Side-chain swaps in an antibody Fv against a RelE/StbE toxin

The starting design is an antibody Fv modelled against helices and a strand of a bacterial type II toxin-antitoxin mRNA interferase toxin of the RelE/StbE family. Every structure and outcome here is computed, and nothing is measured.

Target: MTASFTLRFRKQYQKLSKHRQAKFDKQLAFLLSNLRHPSLRAKKYDEAQDIWQARVDDDYRFYFKIQGDLYILLSIIPHPK

Starting design: VH: QVQLQESGPGLVKPSETLSLTCTVSGFSISDYLWHWVRQAPGKGLEWLGVILLDEIRNYNTPFTSRLTISVDTSKNQFSLKLSSVTAADTAVYYCARYLFMALDHWGQGTLVTVSS VL: EIVLTQSPDFQSVTPKEKVTITCRASQSVSYNLHWYQQKPDQSPKLLIKHADILESGIPSRFSGSGSGTDFTLTINSLEAEDAATYYCQQNFNNPWTFGQGTKLEIK

Backbone model:
């Protein structure tokens, strides 16, 4: 599996603290290895558009699509409480 | 600041095991992905592999049977072992930190010479 | 594995000139291409990440562009301290690979 990033995702990622950037980098490594890794808590978020959600940490989530062997990272934003 | 320092023997005999340690200061080793890269004298850069704790290890294909990368979180260190070395393994060895798709911090490098 | 081919291999340049270095990938790497500078007897230093994002602390005379298979590093007004070898690197697929390097020397 490989990953690409939208312009929106790149901008959102750049605004994160270095600590949260590092947490996402670890989660992306898990995603590329195994979509079902427990730390990800990956699930379908929008069935109509086939958008997935996965966990960064308690406060942040990231959103992606799957096209064959490619993950397309769409956004990384705070999780609503 | 972040400092990475490679350490280990500078001379290794053919057929023996090359062993290096990268000591990390300024950050917890458990928070990042860590890489080894080498450079033969007068040549370009060659990626060796990556580690995330004891969960993820990926090695460059030619090295999968000879290379082991490991972590010691209590010492804030990660290590490289390359078995059955030859003169072709003579290189400067770098450890590096991965952040946001790139290697943003590199150690100074340590030359390892494989010679009788 | 993805092969990165840089051009030129070597260039002798005059200060204040614009310098362009290219990197061509054997298959698409999306935006997953990075540029490093290596001065003699030093470690590589990250310049540009993700094709066009300037690393913090790098002078603005450096810029990157491209996506897919064709990428460019530009130095808009070369300074003497920019004499170094430049490498592109992809991490779209394993194994991670580097270009062969482009050496810039000052005339």
């Amino acid at each position: 599996m490989t990953a690409s990033f939208t312009l929106r995702f790149r901008k959102q990622y750049q605004k994160l603290s270095k600590h949260r950037q590092a947490k996402f980098d670890k989660q992306l490594a898990f995603l590329l290895s195994n979509l079902r890794h427990p730390s990800l808590r990956a699930k379908k978020y929008d069935e109509a558009q086939d958008i997935w959600q996965a966990r960064v940490d308690d406060d942040y989530r990231f959103y992606f699509k799957i096209q064959g062997d490619l993950y397309i990272l769409l956004s990384i934003i705070p999780h609503p409480k | 600041q972040v400092q990475l320092q490679e350490s280990g023997p500078g001379l290794v005999k053919p057929s023996e095991t090359l062993s290096l340690t990268c000591t990390v200061s300024g950050f917890s080793i458990s928070d990042y992905l860590w890489h080894w890269v080498r450079q033969a004298p007068g040549k370009g850069l060659e990626w060796l592999g990556v580690i995330l704790l004891d969960e993820i290890r990926n090695y460059n294909t030619p090295f999968t049977s000879r290379l082991t990368i490991s972590v010691d979180t209590s010492k804030n260190q990660f290590s490289l072992k390359l078995s059955s070395v030859t003169a072709a393994d003579t290189a400067v060895y770098y450890c590096a930190r991965y952040l946001f798709m790139a290697l943003d911090h590199w150690g100074q490098g340590t030359l390892v010479t494989v010679s009788s | 594995e993805i092969v990165l081919t840089q051009s030129p291999d070597f260039q002798s340049v005059t200060p204040k000139e614009k310098v362009t270095i290219t990197c061509r990938a054997s298959q698409s790497v999306s935006y997953n291409l990075h540029w490093y500078q290596q001065k003699p007897d030093q470690s590589p230093k990250l310049l540009i990440k993700h094709a066009d994002i300037l690393e913090s602390g790098i002078p603005s005379r450096f810029s990157g562009s491209g996506s897919g298979t064709d990428f460019t590093l530009t130095i808009n007004s070369l300074e003497a301290e920019d004499a170094a070898t430049y490498y592109c690197q992809q991490n779209f697929n394993n194994p991670w690979t580097f270009g062969q390097g482009t050496k810039l020397e000052i005339k």

Binder residues are marked HC (heavy chain) or LC (light chain), and unmarked residues belong to the target. Numbering is sequential along each chain.

The first two HC loops cover the helix bearing Ala22, Asp25, Lys26, Ala29 and Phe30. From the third, HC Phe100 reaches Tyr13 and HC Met101 meets Phe5. LC His50, LC Asp52 and LC Ile53 gather around Arg10, while LC Phe92 lies against Thr2 and Leu70. This is the first reference, which is replaced only when a design improves on it.

Design 1 swaps LC isoleucine 53 to glutamate, and the predicted effect is strongly negative. The isoleucine rests against Arg10 and Gln14. With glutamate the complex cannot be placed reliably, so the loss of nonpolar contact is only a possible cause.

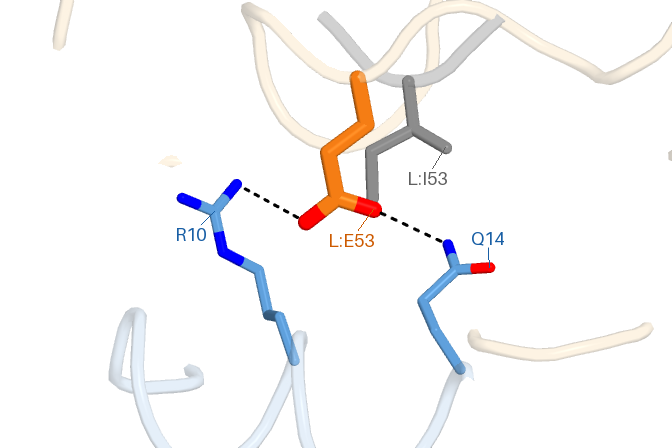
LC isoleucine 53 to glutamate, with the old side chain gray, the new one orange, and target Arg10 and Gln14 blue. Here and below, any dashes link polar atoms that lie close in one sampled model; only those that persist from model to model count as bonds in the text.

Design 2 combines LC asparagine 32 to leucine, LC isoleucine 53 to leucine and LC phenylalanine 92 to serine. The calculation disfavors it. LC Leu32 trades a hydrogen bond to the Ala3 backbone for contact with Phe5, and LC Leu53 keeps Gln14 but loses Arg10. LC Ser92 offers a backbone hydrogen bond to Thr2 where the ring covered Thr2 and Leu70. The lost packing may outweigh the gains.

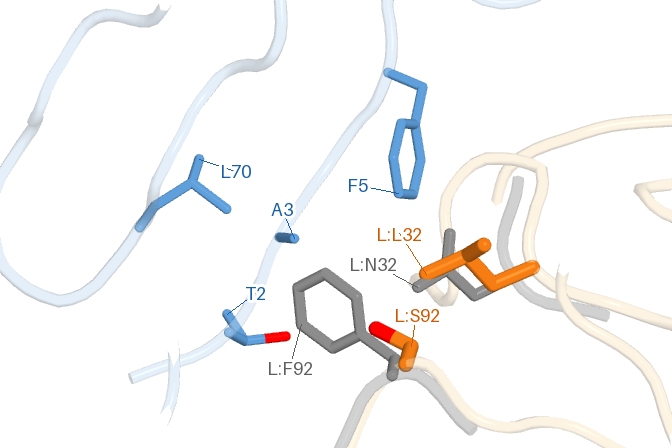
LC phenylalanine 92 to serine and LC asparagine 32 to leucine, with Thr2, Ala3, Phe5 and Leu70.

Design 3 swaps HC leucine 99 to glycine and LC phenylalanine 92 to leucine, with a neutral predicted effect. Glycine gives up Gln21 and Ala22, and LC Leu92 only grazes Thr2 and Ala3. Neither original side chain appears indispensable.

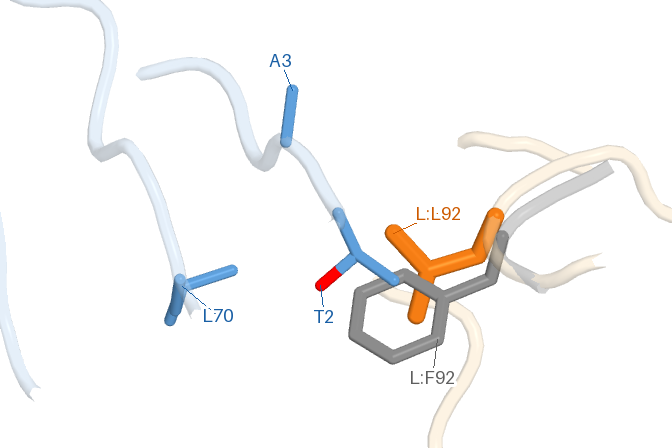
LC phenylalanine 92 to leucine, with Thr2, Ala3 and Leu70.

Design 4, LC tyrosine 31 to lysine, is favored by the calculation and becomes the reference. A ring that hardly reaches Arg10 gives way to a positive charge near it, and HC Leu33 loses contact with Lys26. Like charges should repel, so the contacts do not explain the gain.

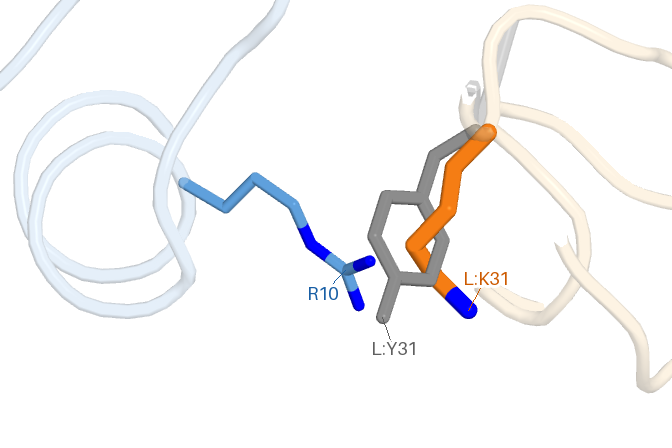
LC tyrosine 31 to lysine, beside Arg10.

Design 5 applies LC isoleucine 53 to glutamate to the new reference and is strongly disfavored. Glutamate lies along Arg10, forms a salt bridge with it and hydrogen bonds to Gln14, while LC His50 loses its hydrogen bond to Arg10. The new bonds may not repay the cost of stripping water from a carboxylate.

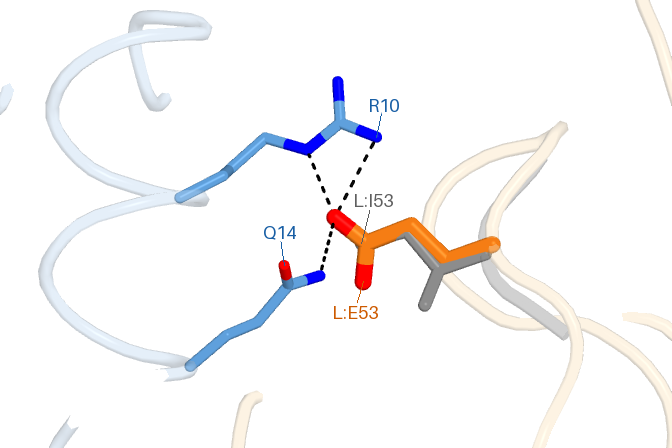
LC isoleucine 53 to glutamate, with Arg10 and Gln14.

Design 6 swaps LC aspartate 52 to lysine. The predicted effect is strongly negative, and no dependable binding arrangement emerges. Reversing the charge removes a salt bridge partner of Arg10, which probably helps anchor this loop.

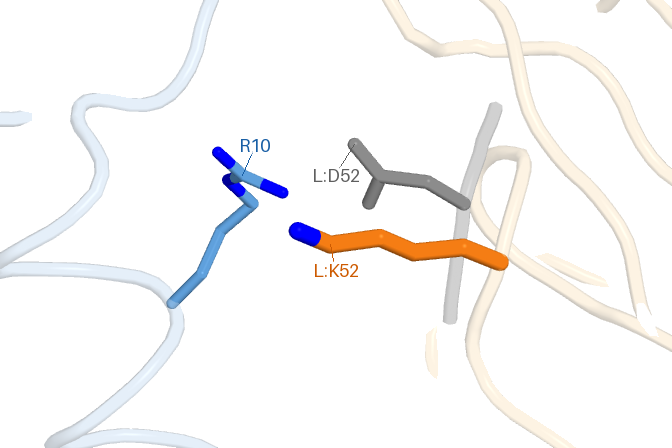
LC aspartate 52 to lysine, beside Arg10.

Design 7 brings together HC isoleucine 56 to tryptophan, HC phenylalanine 100 to isoleucine and HC methionine 101 to isoleucine. The calculation strongly disfavors it. The original side chains cover Ala29, Phe30, Tyr13 and Phe5, so much of the hydrophobic interface changes at once. The new complex is too uncertain to read, and no single swap can be blamed.

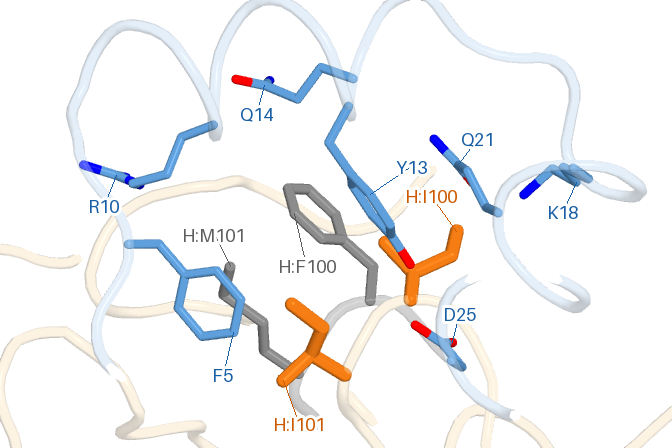
HC phenylalanine 100 and HC methionine 101 each to isoleucine, with target residues including Phe5, Tyr13 and Asp25.

Design 8 pairs HC tyrosine 98 to glutamine with LC asparagine 91 to serine. The predicted effect is strongly positive, and both swaps enter the reference. Glutamine only brushes Asp25, where tyrosine pressed against it, and neither residue at LC 91 steadily touches the target. HC Phe100, however, gains contact with Phe5, Phe9 and Arg10. The smaller side chains may let this ring settle in, outweighing lost contacts from HC Leu99 to Ala22 and LC His50 to Arg10.

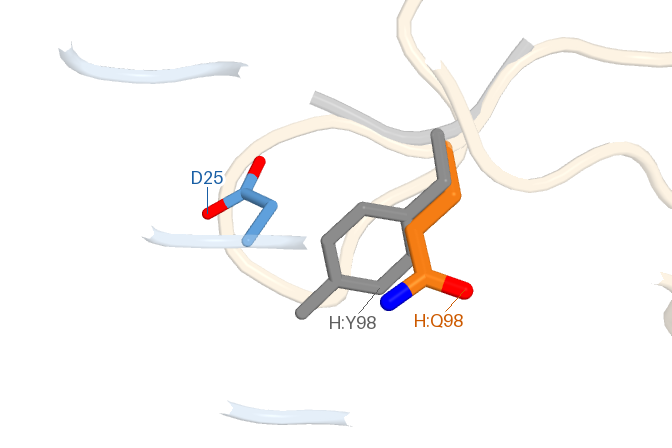
HC tyrosine 98 to glutamine, beside Asp25.

Design 9 swaps HC aspartate 31 to alanine, HC arginine 97 to leucine and LC lysine 31 to arginine, with a negative predicted effect. HC 31 stays peripheral, and HC Leu97 removes a like charge near Lys18. Any relief seems to be offset by lost packing: HC Leu99 leaves Gln21, and LC Arg31 lacks the close fit against Arg10 that lysine has in this reference.

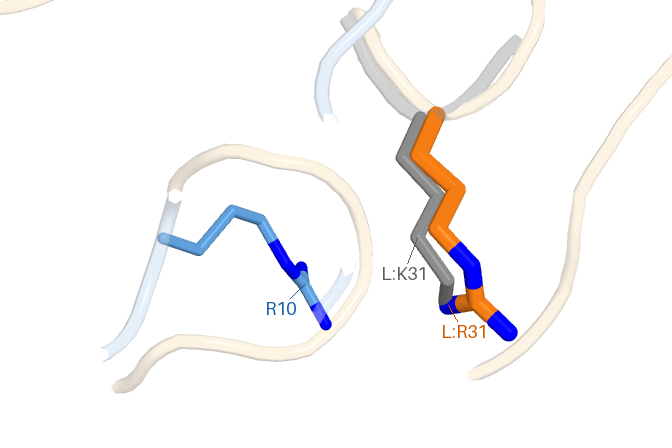
LC lysine 31 to arginine, beside Arg10.

Design 10, HC leucine 33 to asparagine with HC glutamate 55 to glutamine, is strongly disfavored. Asparagine scarcely reaches Asp25 and Ala29, which leucine covered, and glutamine loses Phe30 and the hydrogen bond to His37. HC Leu53 takes over helix contacts from HC Leu52 and HC Ile56, suggesting that the loop shifts into a poorer fit.

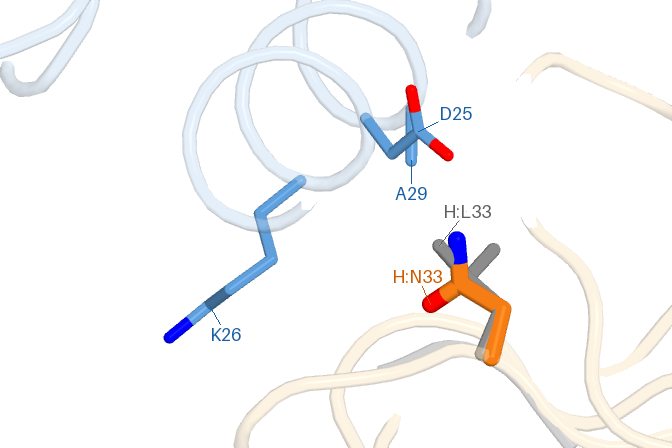
HC leucine 33 to asparagine, with Asp25, Lys26 and Ala29.

Design 11 swaps HC isoleucine 56 to tyrosine, and the calculation disfavors it. The ring keeps Ala29 but meets Ser33 instead of Phe30, and HC Glu55 loses its bond to His37. A compact aliphatic side chain seems to fit better beside Phe30.

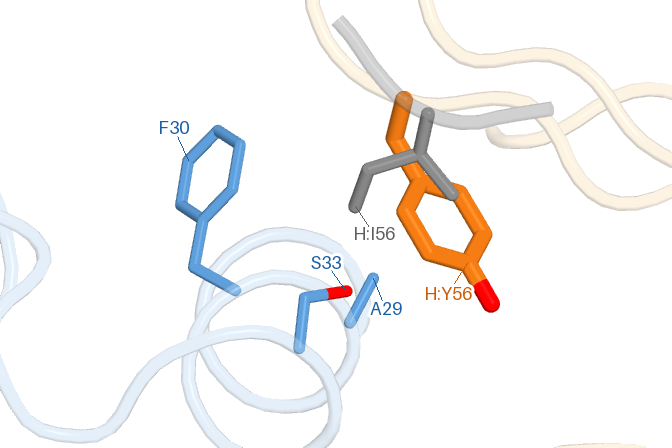
HC isoleucine 56 to tyrosine, with Ala29, Phe30 and Ser33.

Design 12 combines HC glutamine 98 to tyrosine, LC serine 30 to aspartate and LC lysine 31 to tyrosine. Its predicted effect is strongly negative. LC Asp30 adds hydrogen bonds to Ser4 and the Phe5 backbone, and the restored tyrosines lie against Asp25 and Arg10. Yet HC Leu33 loses Ala29, and HC Phe100 loses Phe5 and Phe9. With LC Ser91 still present, this hints that HC Tyr98 hinders the seating of HC Phe100, though the swaps are not separated.

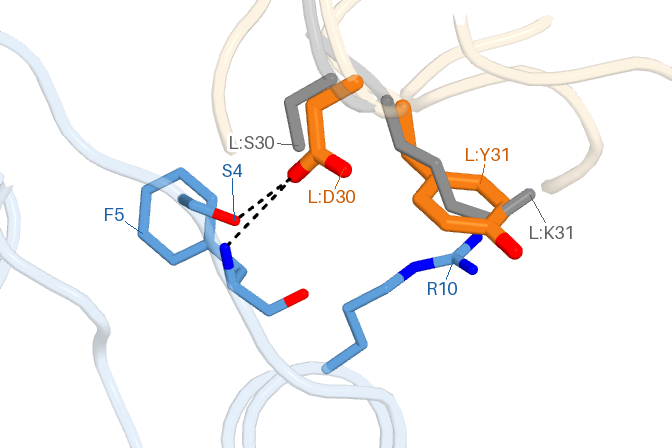
LC lysine 31 to tyrosine and LC serine 30 to aspartate, with Ser4, Phe5 and Arg10.

Design 13 swaps HC leucine 99 to isoleucine and LC phenylalanine 92 to methionine, leaving the prediction about unchanged. HC Ile99 gives up Lys18 and Gln21, and LC Met92 only skims Thr2, Ala3 and Leu70. Both positions again tolerate looser contact.

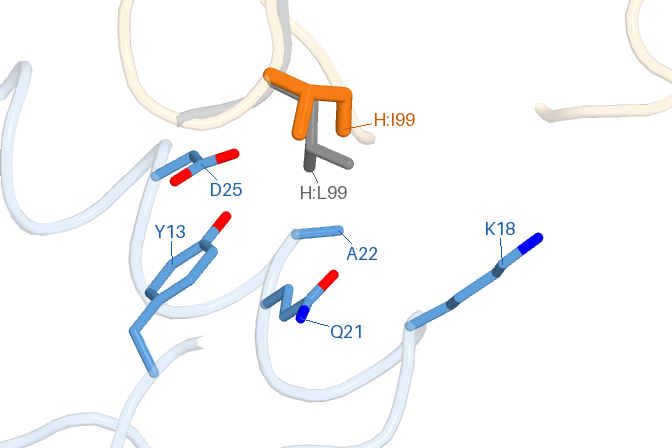
HC leucine 99 to isoleucine, with Tyr13, Lys18, Gln21, Ala22 and Asp25.

Design 14, HC aspartate 31 to methionine with HC arginine 97 to glutamine, is disfavored. Methionine makes only glancing contacts, and glutamine has no lasting one. The like charge near Lys18 disappears, but so does packing from HC Leu99 to Gln21 and LC Lys31 to Arg10. As in design 9, one or both original residues may support the shape of the loops.

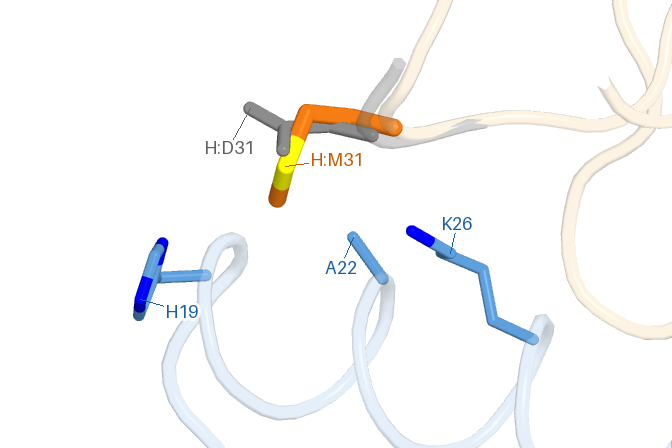
HC aspartate 31 to methionine, with His19, Ala22 and Lys26.

Design 15 swaps HC leucine 52 to asparagine and LC lysine 31 to glutamate. The predicted effect is negative. Asparagine loosens the hold on Lys26 and Phe30, and HC Glu55 also leaves Phe30. LC Glu31 touches Arg10 without forming a salt bridge. Uncovering Phe30 is a plausible cost.

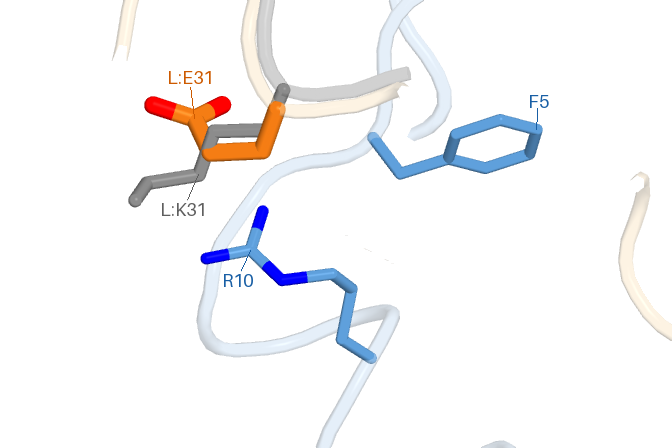
LC lysine 31 to glutamate, with Phe5 and Arg10.

Design 16 combines HC leucine 53 to asparagine, HC leucine 99 to methionine and LC asparagine 32 to leucine. The calculation favors it, and it becomes the reference. HC Asn53 just reaches Lys26, HC Met99 spreads light contacts from Tyr13 to Asp25, and HC Glu55 loses its bond to His37. LC Leu32 again exchanges the Ala3 hydrogen bond for contact with Phe5. Covering that ring may help, but the same swap appears in the disfavored design 2, so credit stays with the set.

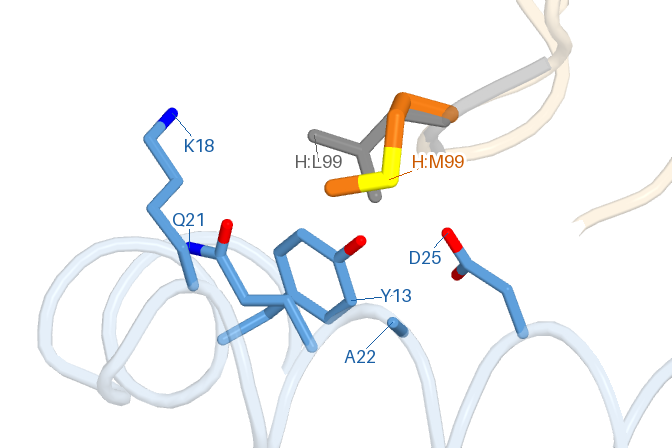
HC leucine 99 to methionine, with Tyr13, Lys18, Gln21, Ala22 and Asp25.

Design 17, HC serine 30 to aspartate, is neutral in the calculation and is not kept. Both residues make a backbone hydrogen bond to Lys26, which probably depends little on the side chain.

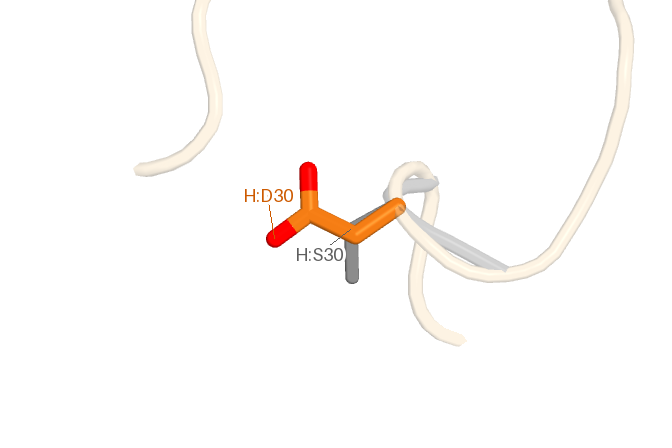
HC serine 30 to aspartate, with no target residue near enough to draw.

Design 18 swaps HC methionine 101 to phenylalanine, LC leucine 32 to isoleucine and LC phenylalanine 92 to valine, with a negative predicted effect. HC Phe101 keeps Phe5 and Leu28 and adds target Leu32, while LC Ile32 stays on Phe5. However, LC Val92 loses Leu70, LC Asn93 leaves Thr2, and HC Phe100 leaves Arg10. These losses may exceed the gain from the added ring.

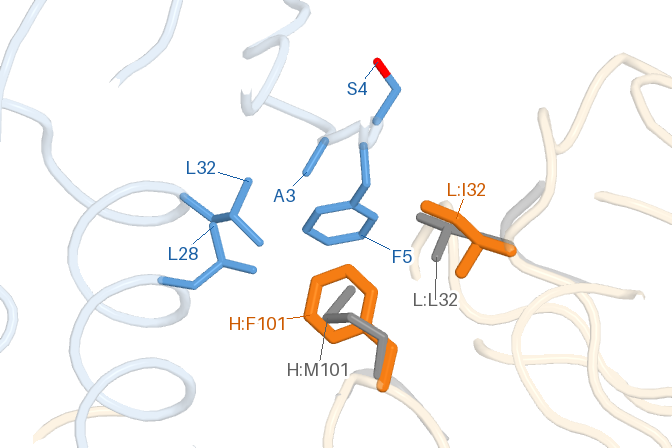
HC methionine 101 to phenylalanine and LC leucine 32 to isoleucine, with target Ala3, Ser4, Phe5, Leu28 and Leu32.

Design 16 is the best overall, strongly favored over the start and with a confidently predicted interface. It carries HC Asn53, HC Gln98, HC Met99, LC Lys31, LC Leu32 and LC Ser91.

Final design: VH: QVQLQESGPGLVKPSETLSLTCTVSGFSISDYLWHWVRQAPGKGLEWLGVILNDEIRNYNTPFTSRLTISVDTSKNQFSLKLSSVTAADTAVYYCARQMFMALDHWGQGTLVTVSS VL: EIVLTQSPDFQSVTPKEKVTITCRASQSVSKLLHWYQQKPDQSPKLLIKHADILESGIPSRFSGSGSGTDFTLTINSLEAEDAATYYCQQSFNNPWTFGQGTKLEIK

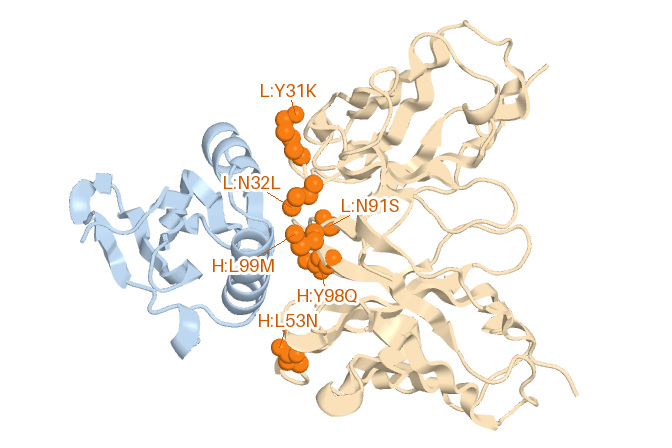
The final complex, with the target pale blue, the binder pale orange and the side chains that differ from the start as orange spheres.

For this target, the predictions favor a hydrophobic center: an aromatic HC Phe100 against Phe5, Phe9, Arg10 and Tyr13, with HC Met101 and LC Leu32 also covering Phe5. The smaller polar pair HC Gln98 and LC Ser91 appears to support that fit. Along the helix, they favor aliphatic residues at HC 33, HC 52 and HC 56, with HC Glu55 beside Phe30. Around Arg10, they favor an acid at LC 52, isoleucine at LC 53 and, for unclear reasons, lysine at LC 31. HC 30, HC 99 and LC 92 allow some variation.

The calculation disfavors lysine at LC 52, glutamate at LC 53 and a large ring at HC 56. It also disfavors the combinations that put asparagine at HC 33 or HC 52, or that replace HC Asp31 and HC Arg97 together. An added hydrogen bond or salt bridge does not ensure a better prediction, especially when existing contacts are disturbed.